# Substitutions in a nanobody modelled against holo-[acyl-carrier-protein] synthase

The nanobody covered a largely helical face of bacterial holo-[acyl-carrier-protein] synthase, together with an adjoining strand and loop. This surface mixed hydrophobic side chains with acidic and basic ones. All structures and binding effects described here were computed and would need to be confirmed by experiment.

Target sequence: MEIGVDCIPISRFKNIEKNKNLLKKIFTEKEMEYCLKRKPSKQHFAVRFAAKEAILKALYPLNIILPLNQIEILNQEKTGQPYVNIKNLPKKLNIKLSLSHAGNMAIAHALIYK

Starting nanobody sequence: QVQLVESGGGLVQPGGSLRLSCAASRSISNAYGMGWYRQAPGKERESVASHTLFEGPKYADSVKGRFTISRDNAKNTVYLQMNSLKPEDTAVYYCTTRIGRAGPPSWGQGTQVTVSS

Backbone model:
């Protein structure tokens, strides 16, 4: 069982919509669509970034390192619950997320188990 | 893991120039950060130049205006252009990358730069 946590200031994402190259380096098209439909978008981008970093921290003890845009954070249609989609994960792993933000801070916690 | 191999070091006179190269074993175009550190004999390793996804190039005060970090994503290579070299720039120079902000960095083996008359 592996865990990861990350937090990041939401203000880092203040002007992210204007930086298309940065968006493509970090986020998938589906993630961009989800975040950009919401105003303001910055907290939604920030919490997904924190989630990807939290997942990377949890994957490091398993010797798995992935680019940020290959770790996709999506939401369930009915519940809005976040979940993770990773195409090339070399093992069957269960990944659970908890996401939150308050004030200028976004936080994510990831739990990974077999 | 990203494997990093530095090259371009050597002996140079004060006022001279060198260009260090750091070849990466996989794509670095989406890496969170990259940079150059150096370690002189008997000193702690120090940051020389760095670049992240959110911030443009940053330099140690001692090298500002003389050193330039850059990269060629097609060649998976990071560069350090060093101009107006001084004897105090003598050190082993290490390339480093981070795929994620919070994860462990990858380091090269280092390349020796010696500035001496």
């Amino acid at each position: 069982m592996e865990i990861g946590v990350d937090c990041i200031p939401i203000s880092r994402f203040k002007n992210i919509e204007k930086n298309k190259n940065l968006l493509k380096k970090i986020f998938t098209e589906k993630e961009m669509e989800y975040c950009l439909k919401r105003k303001p978008s910055k907290q939604h981008f920030a919490v997904r970034f924190a989630a990807k970093e939290a997942i990377l921290k949890a994957l490091y003890p398993l010797n798995i390192i992935l680019p940020l845009n290959q770790i996709e954070i999506l939401n369930q249609e009915k519940t809005g619950q976040p979940y993770v989609n990773i195409k090339n994960l070399p093992k069957k792993l269960n990944i659970k997320l908890s996401l939150s933000h308050a004030g200028n801070m976004a936080i994510a916690h990831a739990l990974i188990y077999k | 893991q990203v494997q990093l191999v530095e090259s371009g070091g050597g002996l140079v006179q004060p006022g001279g120039s060198l260009r260090l190269s750091c070849a990466a074993s996989r794509s670095i175009s989406n890496a969170y950060g990259m940079g150059w550190y150096r370690q002189a004999p008997g000193k702690e390793r120090e940051s020389v130049a760095s670049h992240t996804l959110f911030e443009g190039p940053k330099y140690a005060d001692s090298v500002k205006g003389r050193f330039t970090i850059s990269r060629d994503n097609a060649k998976n290579t990071v560069y350090l252009q060093m101009n107006s070299l001084k004897p105090e720039d003598t050190a082993v120079y290490y390339c480093t990358t981070r795929i994620g902000r919070a994860g462990p960095p990858s380091w090269g083996q280092g390349t020796q730069v010696t500035v001496s008359s």

Residues are numbered sequentially along each chain, not by an antibody scheme, and every substitution was in the binder. At the start, the binder's CDR1 lay against target K25 and F49, and CDR2 against target F13, L22, K25, I26 and F49. CDR3 reached target D6, C7, E53, K57, Y60 and I65. Each variant was made from, and compared with, the best design up to that point, called the working design.

## G33M and G103L

The predicted change in binding for G33M with G103L was an increase. In CDR3, G103 had made a backbone hydrogen bond to target Y60, whereas leucine rested against that tyrosine, a plausible hydrophobic pairing. Position 33 in CDR1 had no persistent target contact as either residue. Binder Y32 left target F49, and binder R101 came near the like charge of target R12. Neither substitution could be credited alone, and both were carried forward.

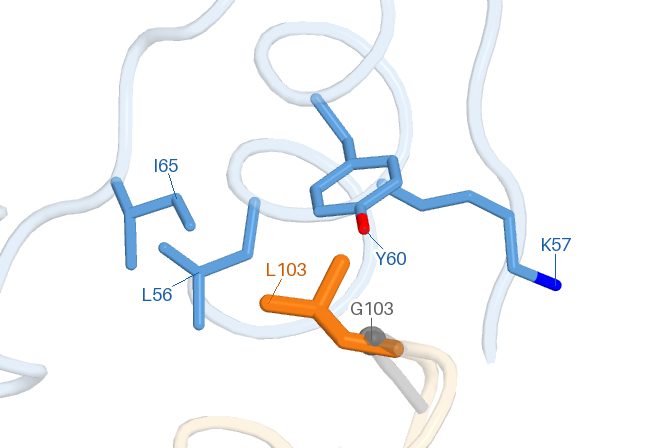
G103L beside target L56, K57, Y60 and I65, with the old side chain in gray, the new one in orange and target residues in blue. Here and below, any dashes link polar atoms that lie close in one sampled model; a bond that most other predictions lack is treated as absent in the text.

## N30S

Under N30S, predicted affinity for the target went up. This CDR1 asparagine had leaned on target K25, but serine touched target L68 and hydrogen-bonded to its backbone. The shorter polar side chain probably fitted better against that loop. Binder S27 also met target P67, and binder L53 and R101 reached target F49, although binder A102 lost a backbone hydrogen bond to target E53. N30S joined the working design.

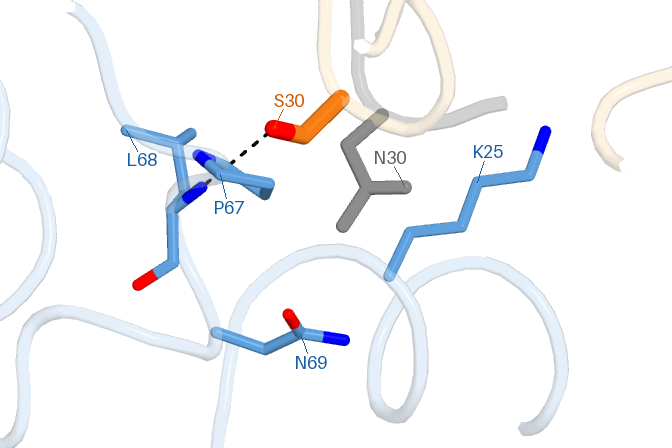
N30S with target K25, P67, L68 and N69.

## L53I and L103E

The variant with L53I and L103E was predicted to bind far worse and was dropped. L53 in CDR2 had been seated against target L22, I26 and F49, and L103 against target K57 and Y60. The variant could not be placed reliably, so its contacts were unknown. Either the altered branching at 53 or the new charge beside the tyrosine may have been responsible.

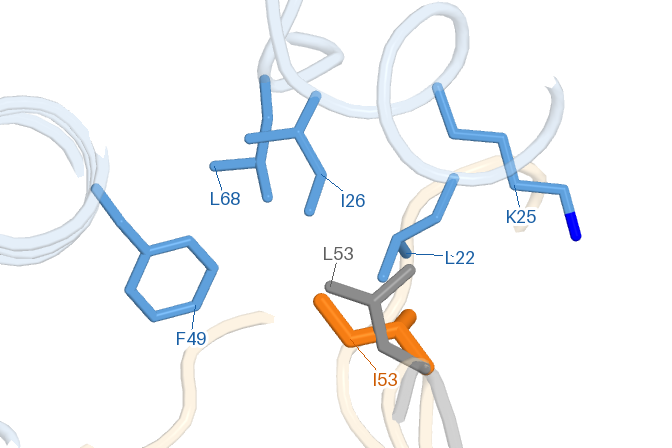
L53I with target L22, K25, I26, F49 and L68.

## P104N

Our calculations indicated that P104N strongly disfavored complex formation, and it was not kept. The CDR3 proline had lain against target Y60, and with asparagine no dependable binding arrangement emerged. Proline restricts the backbone and stacks well on aromatic rings, and either property may have been missed.

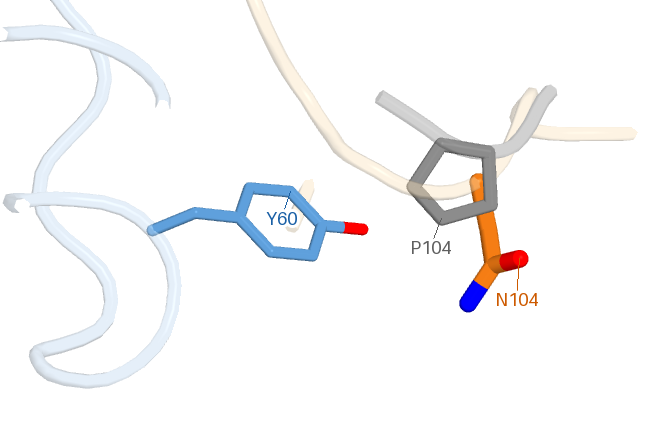
P104N, laid onto the earlier design's pose, with target Y60.

## F54Q and I99M

The predicted outcome of F54Q with I99M was a large loss in target engagement, and both were discarded. F54 in CDR2 had nestled among target I8, R12, F13, L22 and F49, while I99 in CDR3 touched target I65. The variant's position on the target was uncertain. A polar amide seemed a poor match for the mostly nonpolar site around 54, though I99M may have contributed.

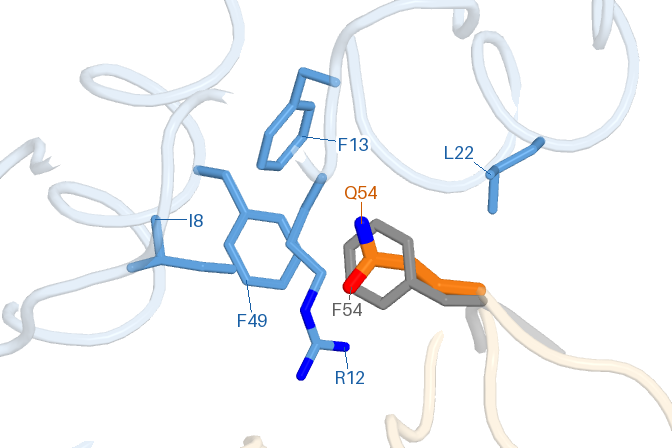
F54Q with target I8, R12, F13, L22 and F49.

## P104T

Applied to this binder, P104T was predicted to be highly detrimental, so proline stayed. As with asparagine, the model found no reliable placement once the ring against target Y60 was replaced. Threonine's branched, partly nonpolar side chain apparently could not stand in for it.

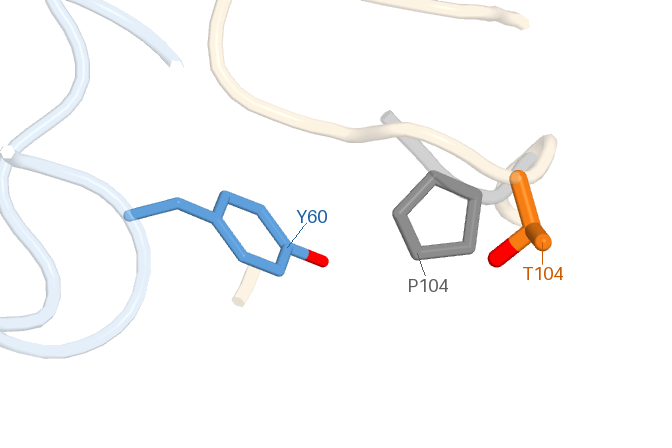
P104T, laid onto the earlier design's pose, with target Y60.

## A102N

For A102N, the computed change in binding was an increase. Alanine in CDR3 had touched only target K57. Asparagine preserved that contact and added a hydrogen bond to target D6. An amide is a good donor to a carboxylate, which probably explained the gain. A102N entered the working design.

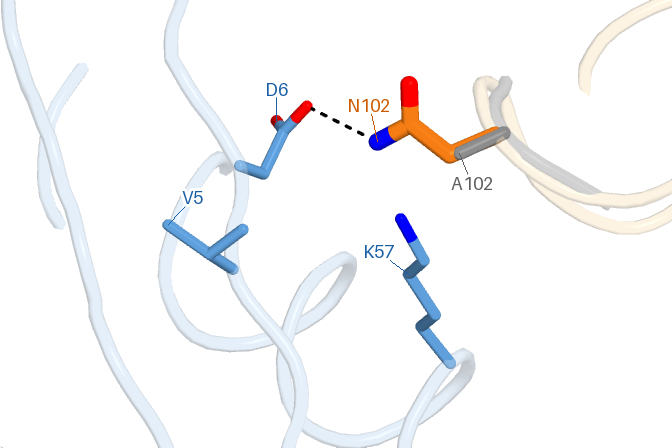
A102N with target V5, D6 and K57.

## L53D and F54W

Under L53D and F54W, predicted affinity fell sharply, and neither was retained. Aspartate formed a salt bridge with target K25 but gave up leucine's contacts with target L22, I26 and F49. Tryptophan occupied much the same site as phenylalanine, losing target I8 and gaining I26. Binder S30 shifted from target L68 to P67, losing its hydrogen bond. The salt bridge apparently did not repay the combined disruption.

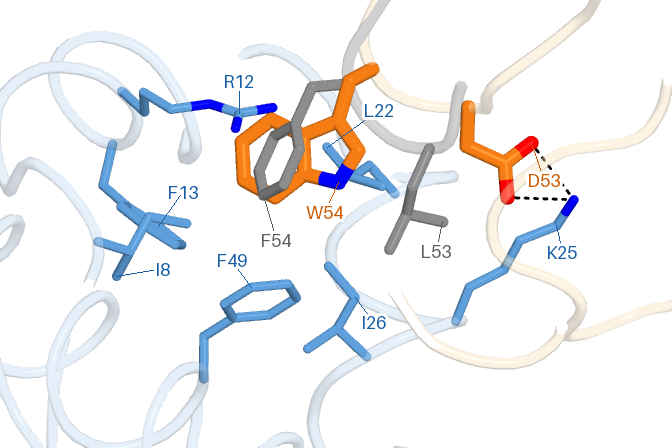
F54W and L53D with target I8, R12, F13, L22, K25, I26 and F49.

## G100Y

The G100Y variant was expected to bind much more weakly and was dropped. This CDR3 glycine had only grazed target E53 and L56. Tyrosine pressed against target L56 and I65 and hydrogen-bonded to the backbone of L66. However, binder S30, I99 and R101 lost their packing against target L68, I65 and F49, respectively. The ring probably made room for itself at the expense of the surrounding fit.

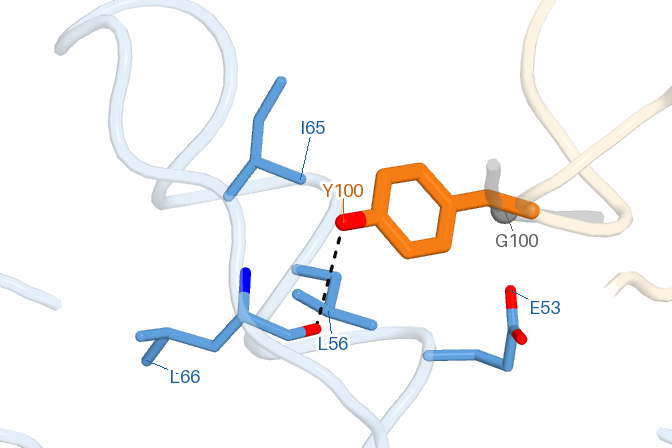
G100Y with target E53, L56, I65 and L66.

## R26F

Our calculations indicated that R26F was roughly neutral toward complex formation. The CDR1 arginine had just brushed target N63 and I65, and phenylalanine made no lasting contact. The position appeared peripheral, and the working design kept arginine.

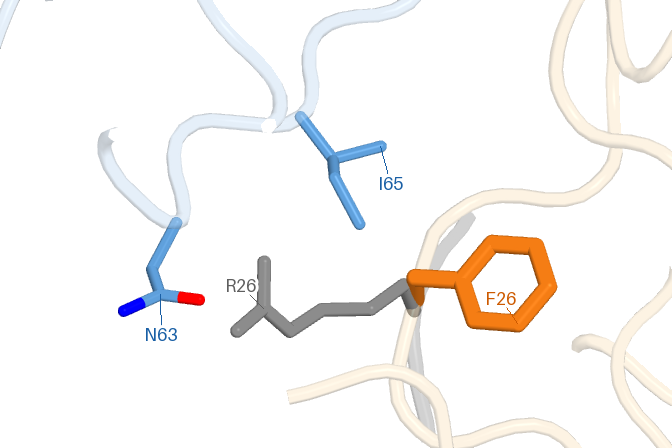
R26F with target N63 and I65.

## F54Y and R101S

The modelled outcome of F54Y with R101S was a severe loss of engagement, and the pair was rejected. R101 in CDR3 had formed a salt bridge with target D6, hydrogen-bonded to the C7 backbone, and lain against target I8 and F49. Its own backbone bonded to target E53. The variant gave no trustworthy complex. Serine lacked arginine's reach and charge, while tyrosine added a hydroxyl at the mostly nonpolar site of F54, so either could have mattered.

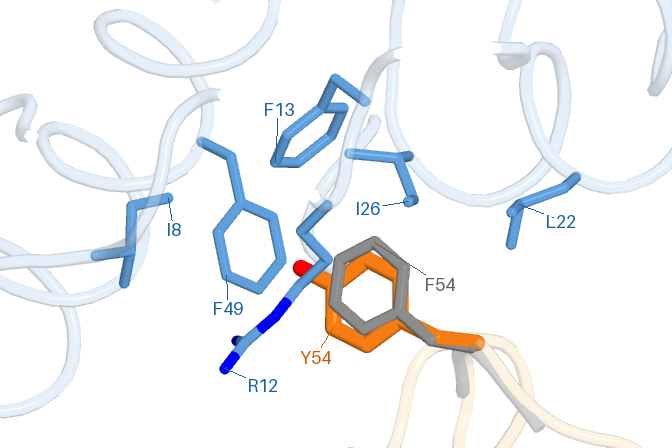
F54Y with target I8, R12, F13, L22, I26 and F49.

## R101K

In this binder, R101K was predicted to be about neutral. Lysine preserved the salt bridge to target D6, the hydrogen bonds to C7 and E53, and the contact with I8. It packed against target E53 in place of F49 and no longer crowded the positive charge of R12. Either long cationic side chain seemed adequate, and arginine was retained.

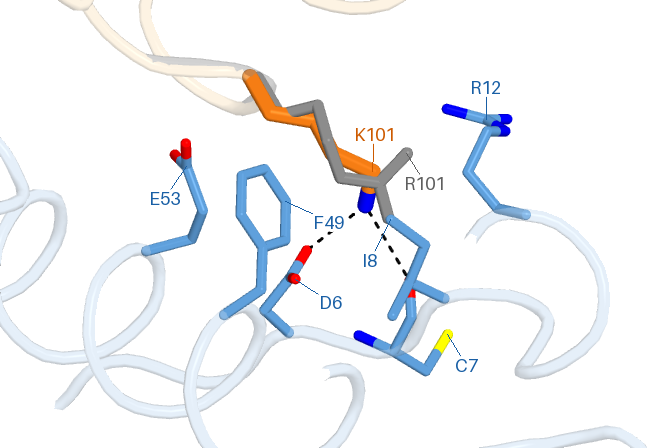
R101K with target D6, C7, I8, R12, F49 and E53.

## S27T and L103V

The predicted change in binding for S27T with L103V was negligible. In CDR1, threonine made fuller contact with target P67 than serine had. Valine held target Y60 but no longer reached K57, and binder N102 gained a hydrogen bond to the backbone of target V5. These small differences may have offset each other, and the working design was unchanged.

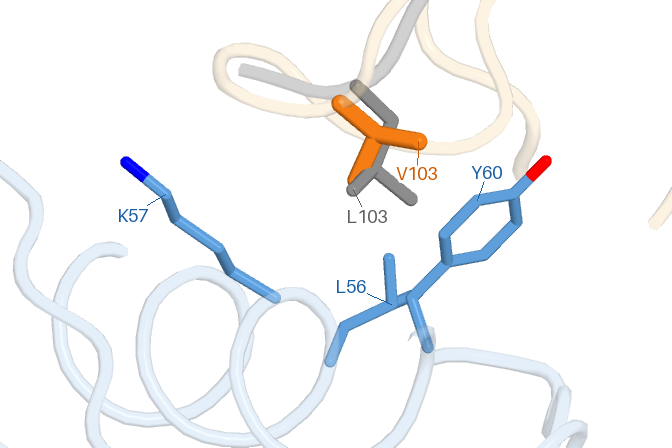
L103V with target L56, K57 and Y60.

## L53V and R101N

Under L53V and R101N, computed affinity dropped steeply, and both were set aside. Valine kept target I26 but lost L22 and F49. Asparagine kept only its backbone hydrogen bond to target E53, losing the D6 salt bridge. Binder Y32 regained target F49, but binder S30, F54 and L103 lost packing against target L68, L22 and K57, respectively. Shortening both side chains appeared to loosen the interface broadly.

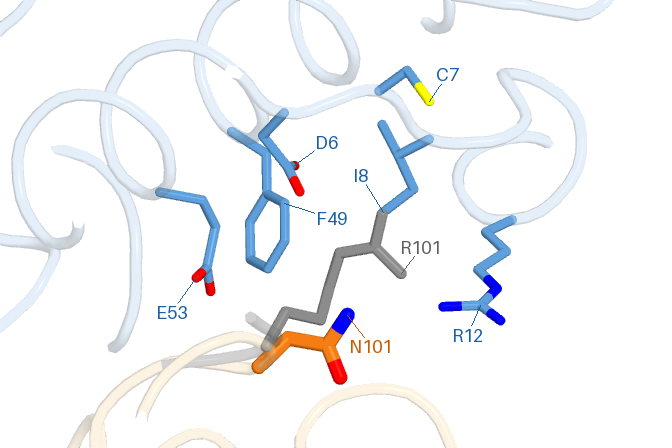
R101N with target D6, C7, I8, R12, F49 and E53.

## F54V and I99F

The variant with F54V and I99F was modelled as a far poorer binder and was dropped. Valine reached only target F13 and F49, while phenylalanine at 99 still met target I65. Binder S30 lost target L68, and binder L53 lost target F49. New contacts from binder Y32 to target F49 and binder E55 to target R12 did not compensate. An underfilled site at 54 was a plausible cause, though it was not isolated.

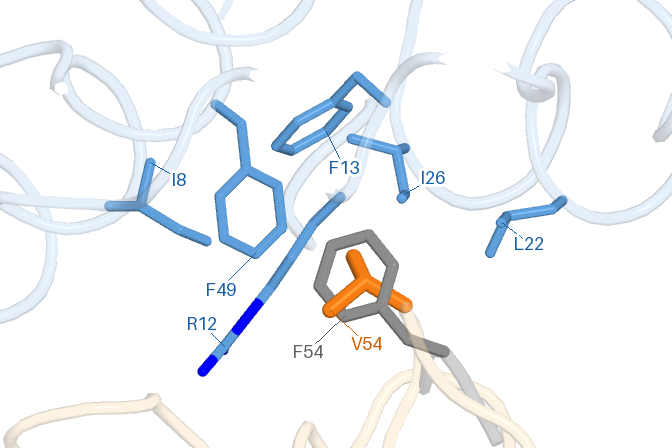
F54V with target I8, R12, F13, L22, I26 and F49.

## R101L and P104K

Our calculations indicated that R101L with P104K disfavored complex formation, and neither was kept. Leucine retained only the backbone hydrogen bond to target E53, lacking the charge to pair with D6. Lysine did not maintain proline's contact with target Y60, and binder I99 lost target I65. The contacts did not explain why this loss was milder than those from replacing P104 alone.

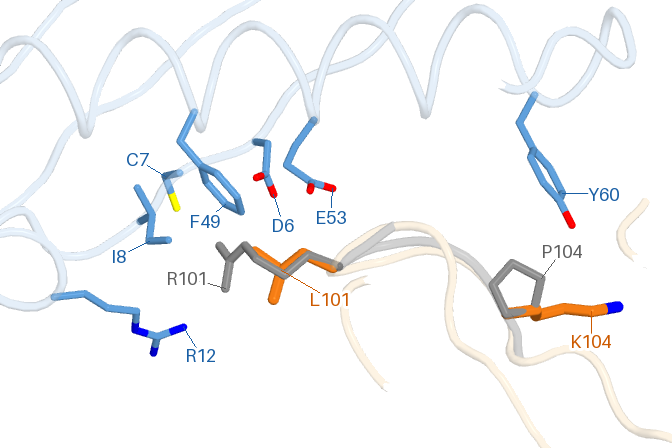
R101L and P104K with target D6, C7, I8, R12, F49, E53 and Y60.

## S30G and N102R

The predicted outcome of S30G with N102R was a large loss of engagement, so the working design stood. Glycine lacked serine's hydrogen bond to target L68 and only skimmed K25 and L68. Arginine still touched target K57, itself positive, but lost the hydrogen bond to D6. Binder R101 left target F49, while framework Q1 gained a hydrogen bond to target Y60. The result was consistent with the earlier gains from S30 and N102.

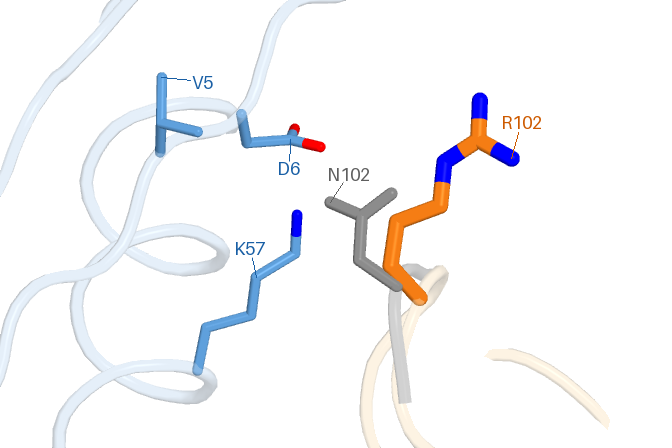
N102R with target V5, D6 and K57.

## M34L and T52L

Applied together, M34L and T52L were predicted to be beneficial for binding, and both were kept. Neither position 34 in CDR1 nor 52 in CDR2 held a persistent target contact before or after. Binder E55, however, gained a salt bridge with target R12. The leucines may have acted indirectly by adjusting the loops, but their contributions could not be separated.

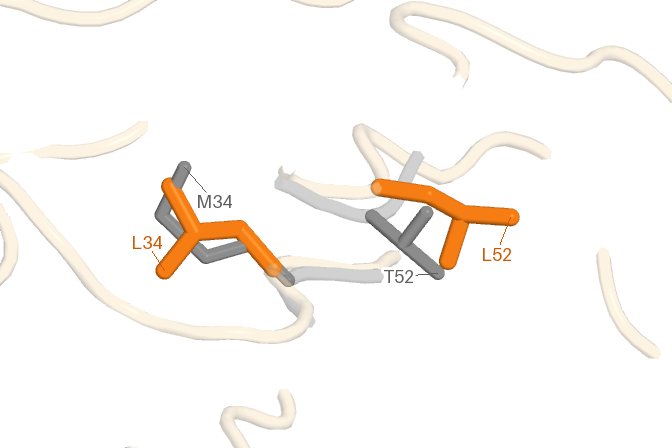
M34L and T52L, with no target residue close enough to be drawn.

## The resulting design and the target's preferences

The best design overall carried N30S, G33M, M34L, T52L, A102N and G103L. It was predicted to bind far better than the starting nanobody, and its interface was modelled with confidence.

Final nanobody sequence: QVQLVESGGGLVQPGGSLRLSCAASRSISSAYMLGWYRQAPGKERESVASHLLFEGPKYADSVKGRFTISRDNAKNTVYLQMNSLKPEDTAVYYCTTRIGRNLPPSWGQGTQVTVSS

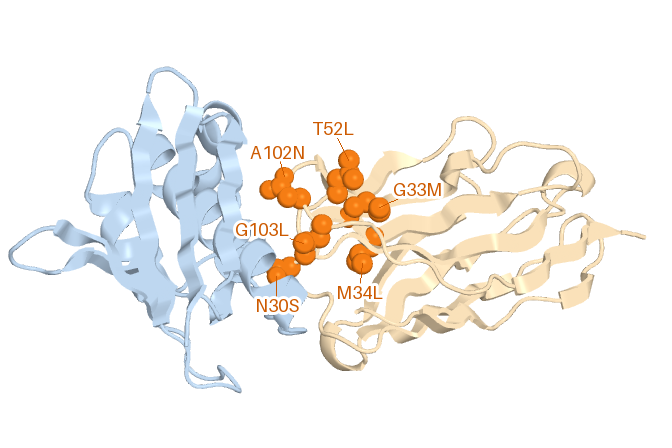
The whole final complex, with the target in pale blue, the binder in pale orange and side chains that differ from the start as orange spheres.

The predictions favored a hydrophobic CDR2 tip, with binder L53 and F54 filling the patch formed by target I8, F13, L22, I26 and F49, and binder E55 pairing with target R12. Near target D6, they favored arginine or lysine at binder position 101 and asparagine at 102. Leucine at 103, or apparently valine, suited target Y60, and a small hydrogen-bonding serine at 30 suited the backbone of target L68. They also favored glycine at 100 and proline at 104, although the proline's contact with target Y60 was not evident in the final model.

The predictions argued against bulk at binder position 100 and against replacing P104. They also disfavored polar, smaller or reshaped side chains at 53 and 54, and uncharged ones at 101, although those substitutions were only tested in pairs. An added hydrogen bond or salt bridge did not help when the established packing was lost with it.